Student: How does a nanobody grip a site where acidic side chains and exposed backbone sit among a few hydrophobic groups? The target is a PTS EIIB type-2 domain-containing protein from Eubacteriales.

Target sequence: MYKIMTICVNGVGTSIMAKKLVSNSISELGYNIKDIEIDETSFSKVETVSCDLLITTAGLGERIPDSVRSHIDVVTVVNMISGKEKMKEALKPYLEKAANDGLISKK

Starting nanobody: DVQLVESGGGVVQPGGSLRLSCVASGYTSDIRAMGWYRQAPGKEREKVAHINSRGSIEYADSAKGRFTISRDESKNTVYLQMNSLRPEDTAAYYCRAIVGFGRDVYWGQGTLVTVSS

The predicted pose of the binder on its target:
Amino acid sequence: MYKIMTICVNGVGTSIMAKKLVSNSISELGYNIKDIEIDETSFSKVETVSCDLLITTAGLGERIPDSVRSHIDVVTVVNMISGKEKMKEALKPYLEKAANDGLISKK
Amino acid sequence: DVQLVESGGGVVQPGGSLRLSCVASGYTSDIRAMGWYRQAPGKEREKVAHINSRGSIEYADSAKGRFTISRDESKNTVYLQMNSLRPEDTAAYYCRAIVGFGRDVYWGQGTLVTVSS
């Protein structure tokens, strides 16, 4: 499975909305969502995360340690809970790379 | 580390069929995807088919309708059933695996397929 982790600054409702935004954006780009796992993590746990792609805001993204960035792709967006077209633009190059590697497939 | 061994190549007439096998050994629990690539003399290596750990399959346009990728229940052996073979399918066929979140790439040594009268 291609694993995406989100880092949000707000509570449970924001986590649910971020997962939905990411999932809908991936599906609209034409990829099989069955190949993708989307979970939340906190910034305090970021050094122990194992995933393919980390999605967060620009402010938190600048604080991601080099030790994490060395092996995890990090993408920043303005809004984690709305703005589907911006999310699609941000995800597109990473999803294309994953598809080229055979990790995910088109619908 | 992962080791990949291909077999099943040979010489076949146009319209014929071959079944390629790729056996993975070593630390196979972290294999995320396996697939087949091919390289004809003087050309770049090109994708033929992939299967991921969820069973999702993708074919190159040149393979659709003629080739079928599958795997055994252990997920350590991947097959390529090639039907309706044409001279332009002549190439070395390579098995490829993607392993771990680092996306380390492993290749087999290749198996030769020759399609000629």

Tutor: It has to repay the cost of stripping water from polar groups. All structures and effects here come from computation, not experiment. Each step is compared with the parent, the best design so far, and numbering is sequential along each chain.

Student: What does Arg54→Gln/Ser56→Tyr do in the binder's CDR2?

Tutor: The predicted effect is strongly negative. In the parent, Arg54 rests on target Met1 and Ser56 hydrogen-bonds to target Asp35. The variant has no reliable placement, so disruption of those contacts is only an inference.

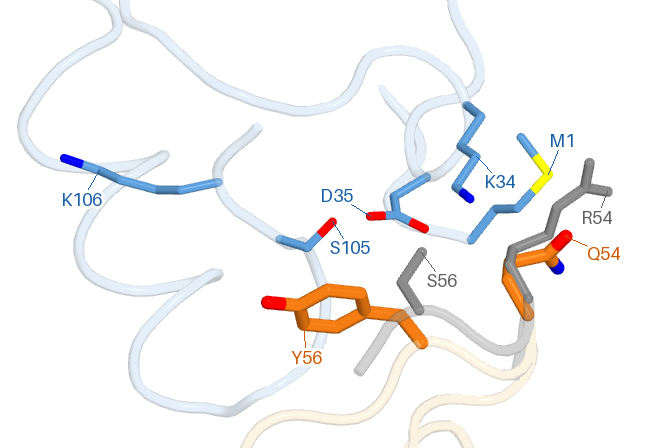
Arg54→Gln/Ser56→Tyr near target Met1 and Asp35, with old side chains gray, new ones orange and target residues blue. In every panel, a dashed line is a polar contact in that particular model; a bond that most other predictions lack is treated as absent in the text.

Student: And Glu58→Asp/Ile98→Val?

Tutor: The predicted effect is about neutral, so the parent stays. Position 58 loses a marginal contact with target Ser105, while Val98 in CDR3 keeps target Leu103 and also touches Asp101.

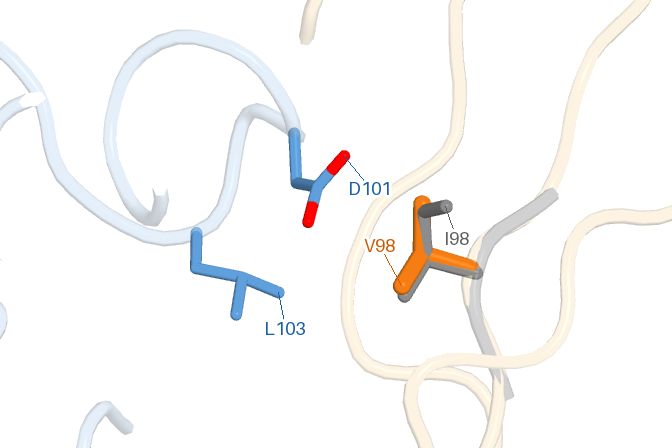
Ile98→Val beside target Asp101 and Leu103.

Student: What about Arg32→Phe/Ile98→Lys?

Tutor: This has a negative predicted effect. Arg32 in CDR1 hydrogen-bonds to the target's Met1 backbone, pairs with its Asp52 and lies against its Leu103; phenylalanine merely touches Met1. Lys98 takes up a salt bridge to that aspartate and CDR3 gains hydrogen bonds, apparently without compensating.

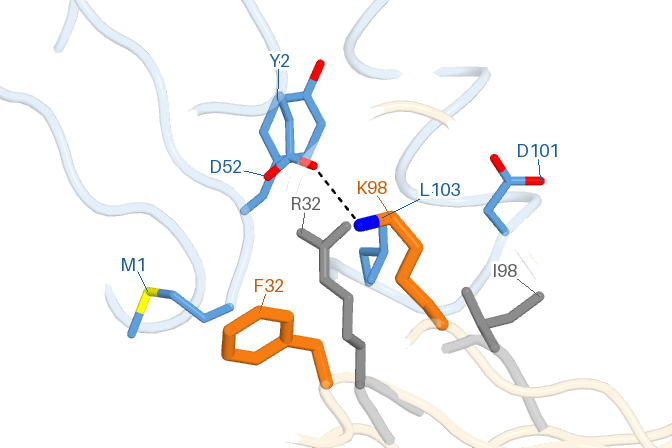
Arg32→Phe/Ile98→Lys with target Met1, Asp52 and Leu103.

Student: How does Glu58→Gln/Arg96→Lys fare?

Tutor: Its predicted effect is negative, and the contacts don't explain why. Lys96 retains the salt bridge to target Asp101, while Gln58 meets the target's Ser105 and hydrogen-bonds to its Ile104 backbone.

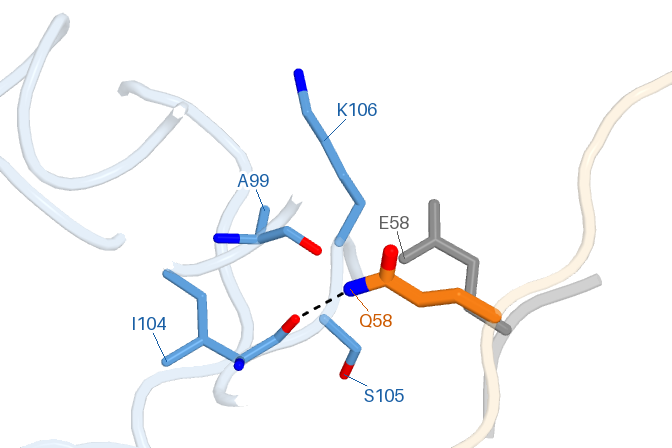
Glu58→Gln near target Ile104 and Ser105.

Student: And Arg32→Tyr/Phe101→Lys?

Tutor: Strongly negative, by prediction, with no dependable complex to inspect. Plausibly the binder misses Arg32's salt bridge, or Phe101's packing against target Lys3, Ser50, Cys51 and Asp52.

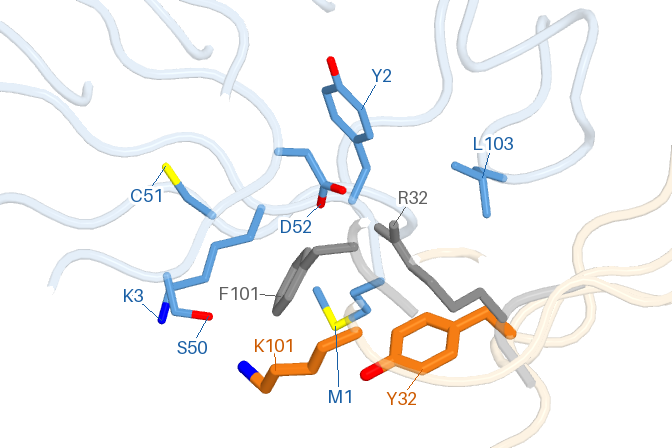
Arg32→Tyr/Phe101→Lys with target Met1, Lys3 and Asp52.

Student: What happens with Phe101→Met/Gly102→Arg in CDR3?

Tutor: The predicted effect is positive, and this becomes the parent. Met101 has a narrower footprint than the ring, touching target Cys51, while Arg102 reaches target His71 where glycine had no lasting contact. That reach may help, but neither mutation is tested alone.

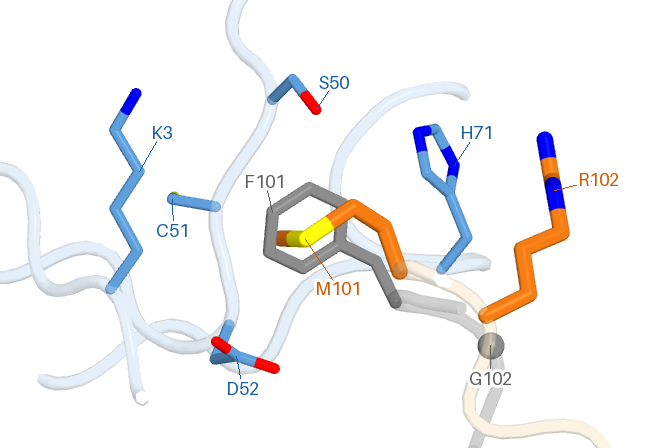
Phe101→Met/Gly102→Arg beside target Cys51 and His71.

Student: What about Ala33→Tyr/Ser53→Leu?

Tutor: A large negative effect is predicted. Ala33 sits against target Gly102, and Ser53 only grazes target Met1 in this parent. Tyrosine may be too bulky for that close approach, though the variant's position is too uncertain to tell.

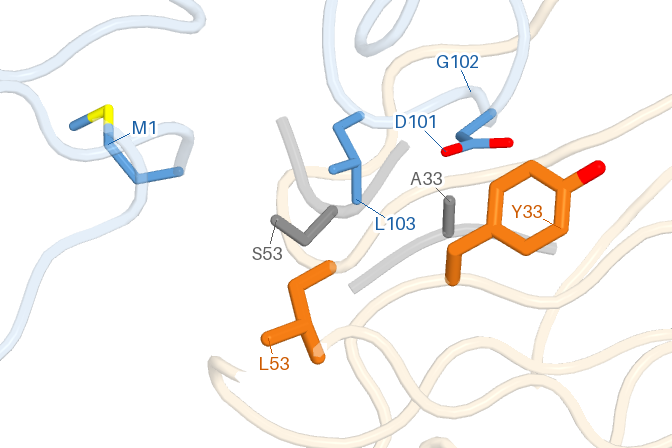
Ala33→Tyr/Ser53→Leu near target Met1 and Gly102.

Student: And the step Ser53→Tyr/Ile57→Thr/Arg96→Leu?

Tutor: The predicted effect is again strongly negative. Positions 53 and 57 have little contact before or after, whereas Leu96 abandons the salt bridge to target Asp101, the likeliest cost.

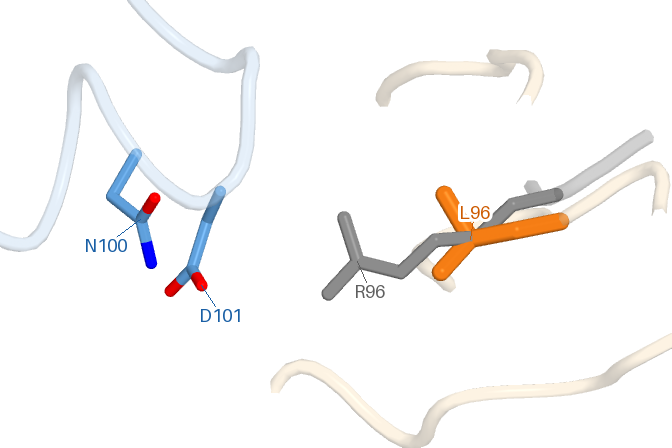
Arg96→Leu with target Asn100 and Asp101.

Student: What does Ser56→Asn/Glu58→Ala do?

Tutor: It has a negative predicted effect. Asn56 preserves the hydrogen bond to target Asp35. In this parent, however, Glu58 lies against the target's Ser105 and hydrogen-bonds to its Lys106 backbone. Alanine does neither, which may explain the decline.

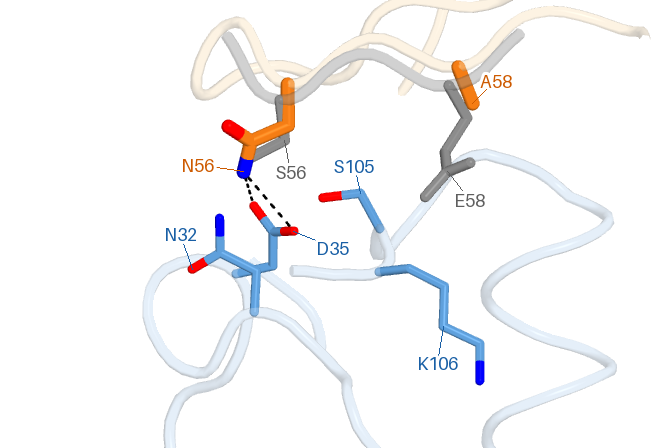
Ser56→Asn/Glu58→Ala near target Asp35, Ser105 and Lys106.

Student: How about Ala33→Val/Ile98→Leu?

Tutor: Here the predicted effect is positive, and both mutations carry forward. Val33 touches target Leu103 as well as Gly102, and Leu98 stays on that same leucine, suggesting a snugger hydrophobic cluster. Elsewhere, binder Met101 gains contact with target Asp52, and binder Lys47 loses a hydrogen bond to target Asn100.

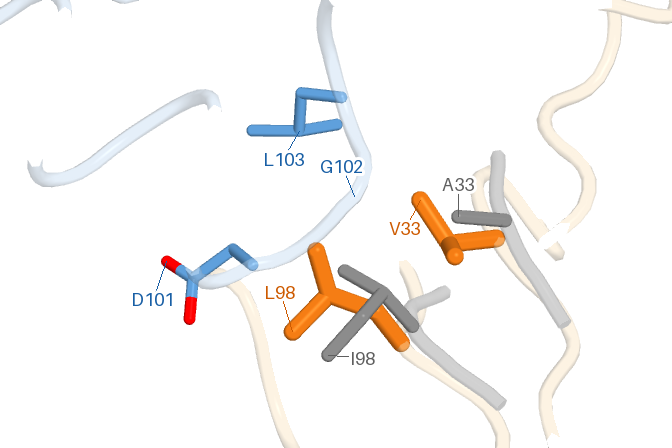
Ala33→Val/Ile98→Leu beside target Gly102 and Leu103.

Student: And Val33→Thr/Ile57→Leu/Glu58→Phe?

Tutor: The predicted effect is negative. Thr33 and Leu57 gain hydrogen bonds to target Gly102 and Ser105 respectively, but Thr33 leaves target Leu103 and Phe58 loses the bond to target Lys106. The new bonds seem not to cover those losses.

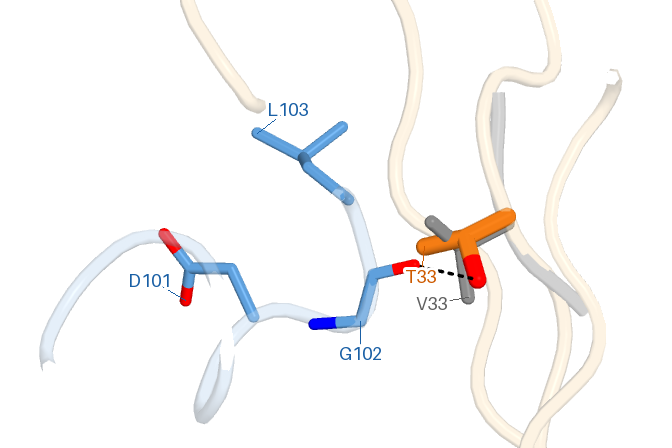
Val33→Thr with target Gly102 and Leu103.

Student: What follows from Ser56→Leu/Arg96→Ala?

Tutor: A strongly negative predicted effect. Leu56 cannot hydrogen-bond to target Asp35 as serine does, and Ala96 cannot pair with target Asp101. Binder Asn52 also releases Asp35, and binder Glu58 loses its contacts, so the disruption appears to spread.

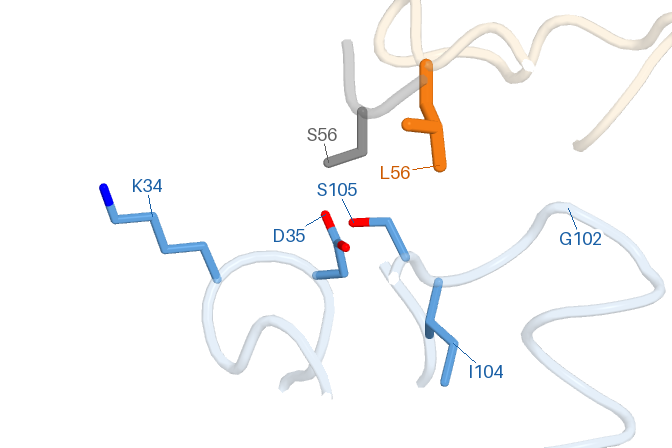
Ser56→Leu near target Asp35 and Ser105.

Student: What about Ser53→Asp/Arg54→Val/Arg103→Lys?

Tutor: This step's predicted effect is positive, making it the parent. Asp53 hydrogen-bonds to the target's Met1 backbone, and Val54 keeps Met1 while adding target Asp35. Lys103 retains target Asp52 and Leu103, giving up a salt bridge to target Asp101 but also an unfavorable approach to target Lys97. Any of these mutations could supply the gain.

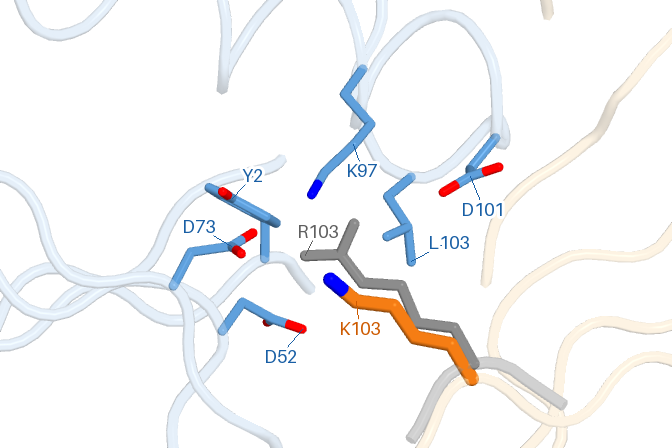
Arg103→Lys among target Asp52, Lys97, Asp101 and Leu103.

Student: And Val54→Asp/Met101→Tyr?

Tutor: The effect is predicted to be strongly negative. Asp54 puts a negative charge beside target Asp35, and binder Asn52 and Asp53 lose their hydrogen bonds. Repulsion probably unsettles CDR2, outweighing gains such as Tyr101's contact with target Ser50.

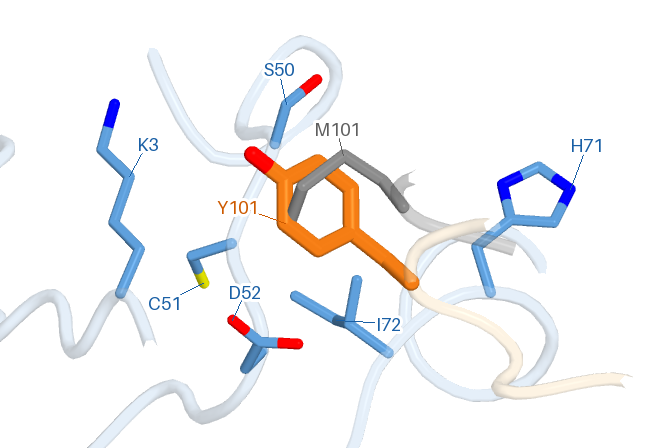
Met101→Tyr beside target Ser50, Cys51 and Asp52.

Student: How does Arg32→Met/Asn52→Leu/Asp53→Ile fare?

Tutor: Its predicted effect is strongly negative, and no trustworthy arrangement emerges. These hydrophobic side chains cannot reproduce the parent's polar bonds to target Asp35, Asp52 and the Met1 and Leu103 backbone, which is presumably the trouble.

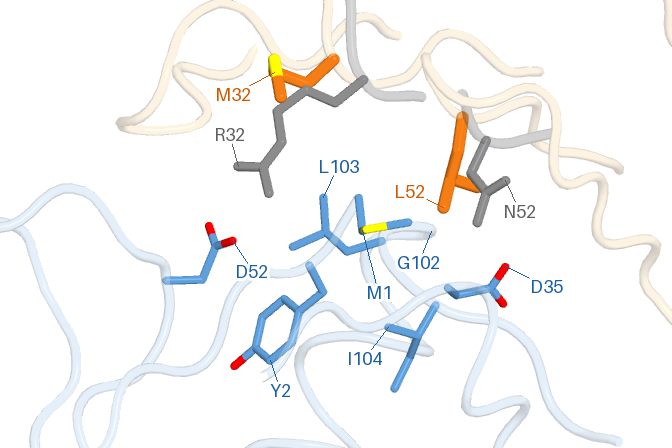
Arg32→Met/Asn52→Leu with target Met1, Asp35 and Asp52.

Student: What does Val33→Gly/Lys103→Tyr do?

Tutor: The prediction is a large negative effect. Gly33 loses the packing against target Gly102 and Leu103. Tyr103 trades the salt bridge with target Asp52 for hydrogen bonds to target Lys97 and Asp101. Either loss could matter.

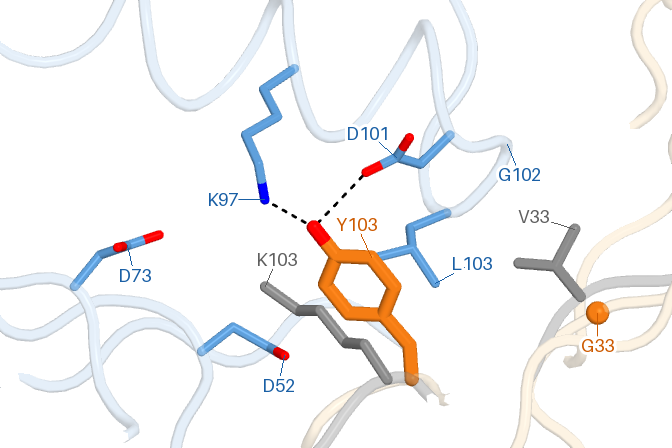
Val33→Gly/Lys103→Tyr near target Asp52, Lys97 and Gly102.

Student: And Asn52→Ile/Lys103→Phe?

Tutor: Strongly negative is the predicted effect here too, and the variant cannot be placed reliably. It may miss Asn52's hydrogen bonds to the target's Asp35 and Leu103 backbone, along with Lys103's salt bridge.

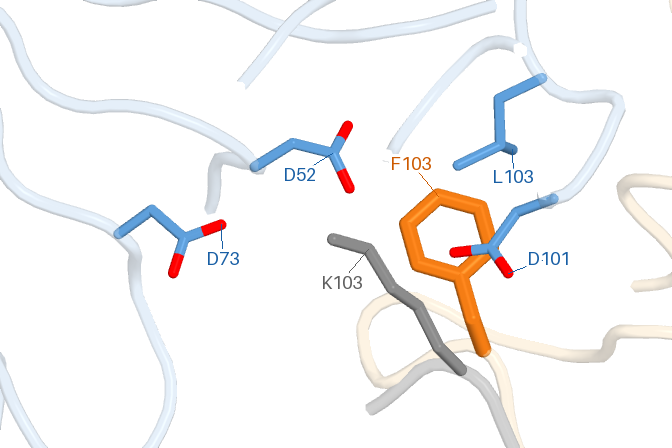
Lys103→Phe, laid onto the parent's pose, near target Asp52 and Leu103.

Student: What about Val33→His/Val54→Lys?

Tutor: That has a strongly negative predicted effect. His33 hydrogen-bonds to the target's Asp101 backbone but leaves its Leu103, and Lys54 keeps only target Met1. Binder Arg96 loses its salt bridge too, perhaps because histidine crowds that region.

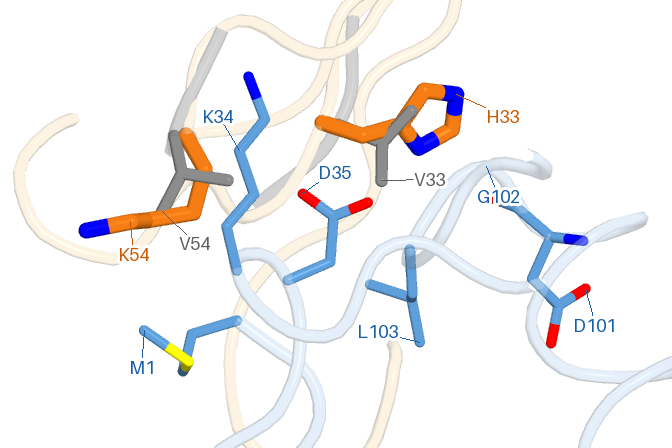
Val33→His/Val54→Lys with target Met1, Asp35, Asp101 and Leu103.

Student: Which design comes out best overall?

Tutor: The one carrying Ala33→Val/Ser53→Asp/Arg54→Val/Ile98→Leu/Phe101→Met/Gly102→Arg/Arg103→Lys. Relative to the start, the combined predicted effect is strongly positive.

Final nanobody: DVQLVESGGGVVQPGGSLRLSCVASGYTSDIRVMGWYRQAPGKEREKVAHINDVGSIEYADSAKGRFTISRDESKNTVYLQMNSLRPEDTAAYYCRALVGMRKDVYWGQGTLVTVSS

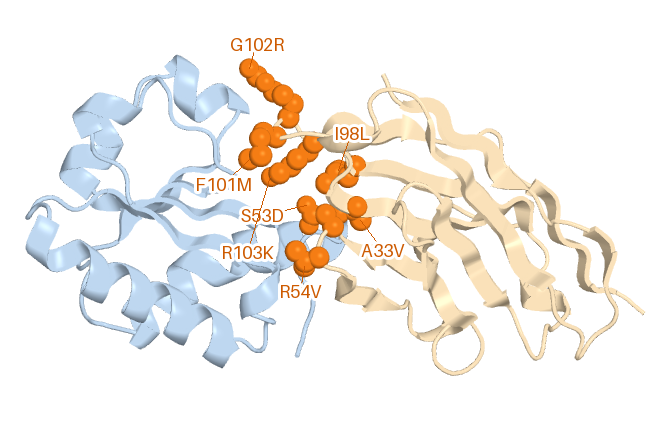
The final complex, with the target pale blue, the binder pale orange and side chains that differ from the start as orange spheres.

Student: So what does this target want from a binder?

Tutor: The predictions favor partners for its aspartates: positively charged Arg32 and Lys103 for target Asp52, Arg96 for target Asp101, and small hydrogen-bond donors, Asn52 and Ser56, for target Asp35. Binder Arg32, Asn52, Asp53 and Glu58 also engage exposed backbone.

They favor moderate hydrophobic side chains alongside these: Val33 and Leu98 on target Leu103, Val54 on target Met1, and Met101 on target Cys51, with Arg102 reaching target His71.

They disfavor designs with glycine or rings at binder position 33, an acid at 54, or nonpolar or aromatic replacements at 32, 52, 56, 58, 96 and 103. Because every step combines mutations, each single-position preference remains an inference.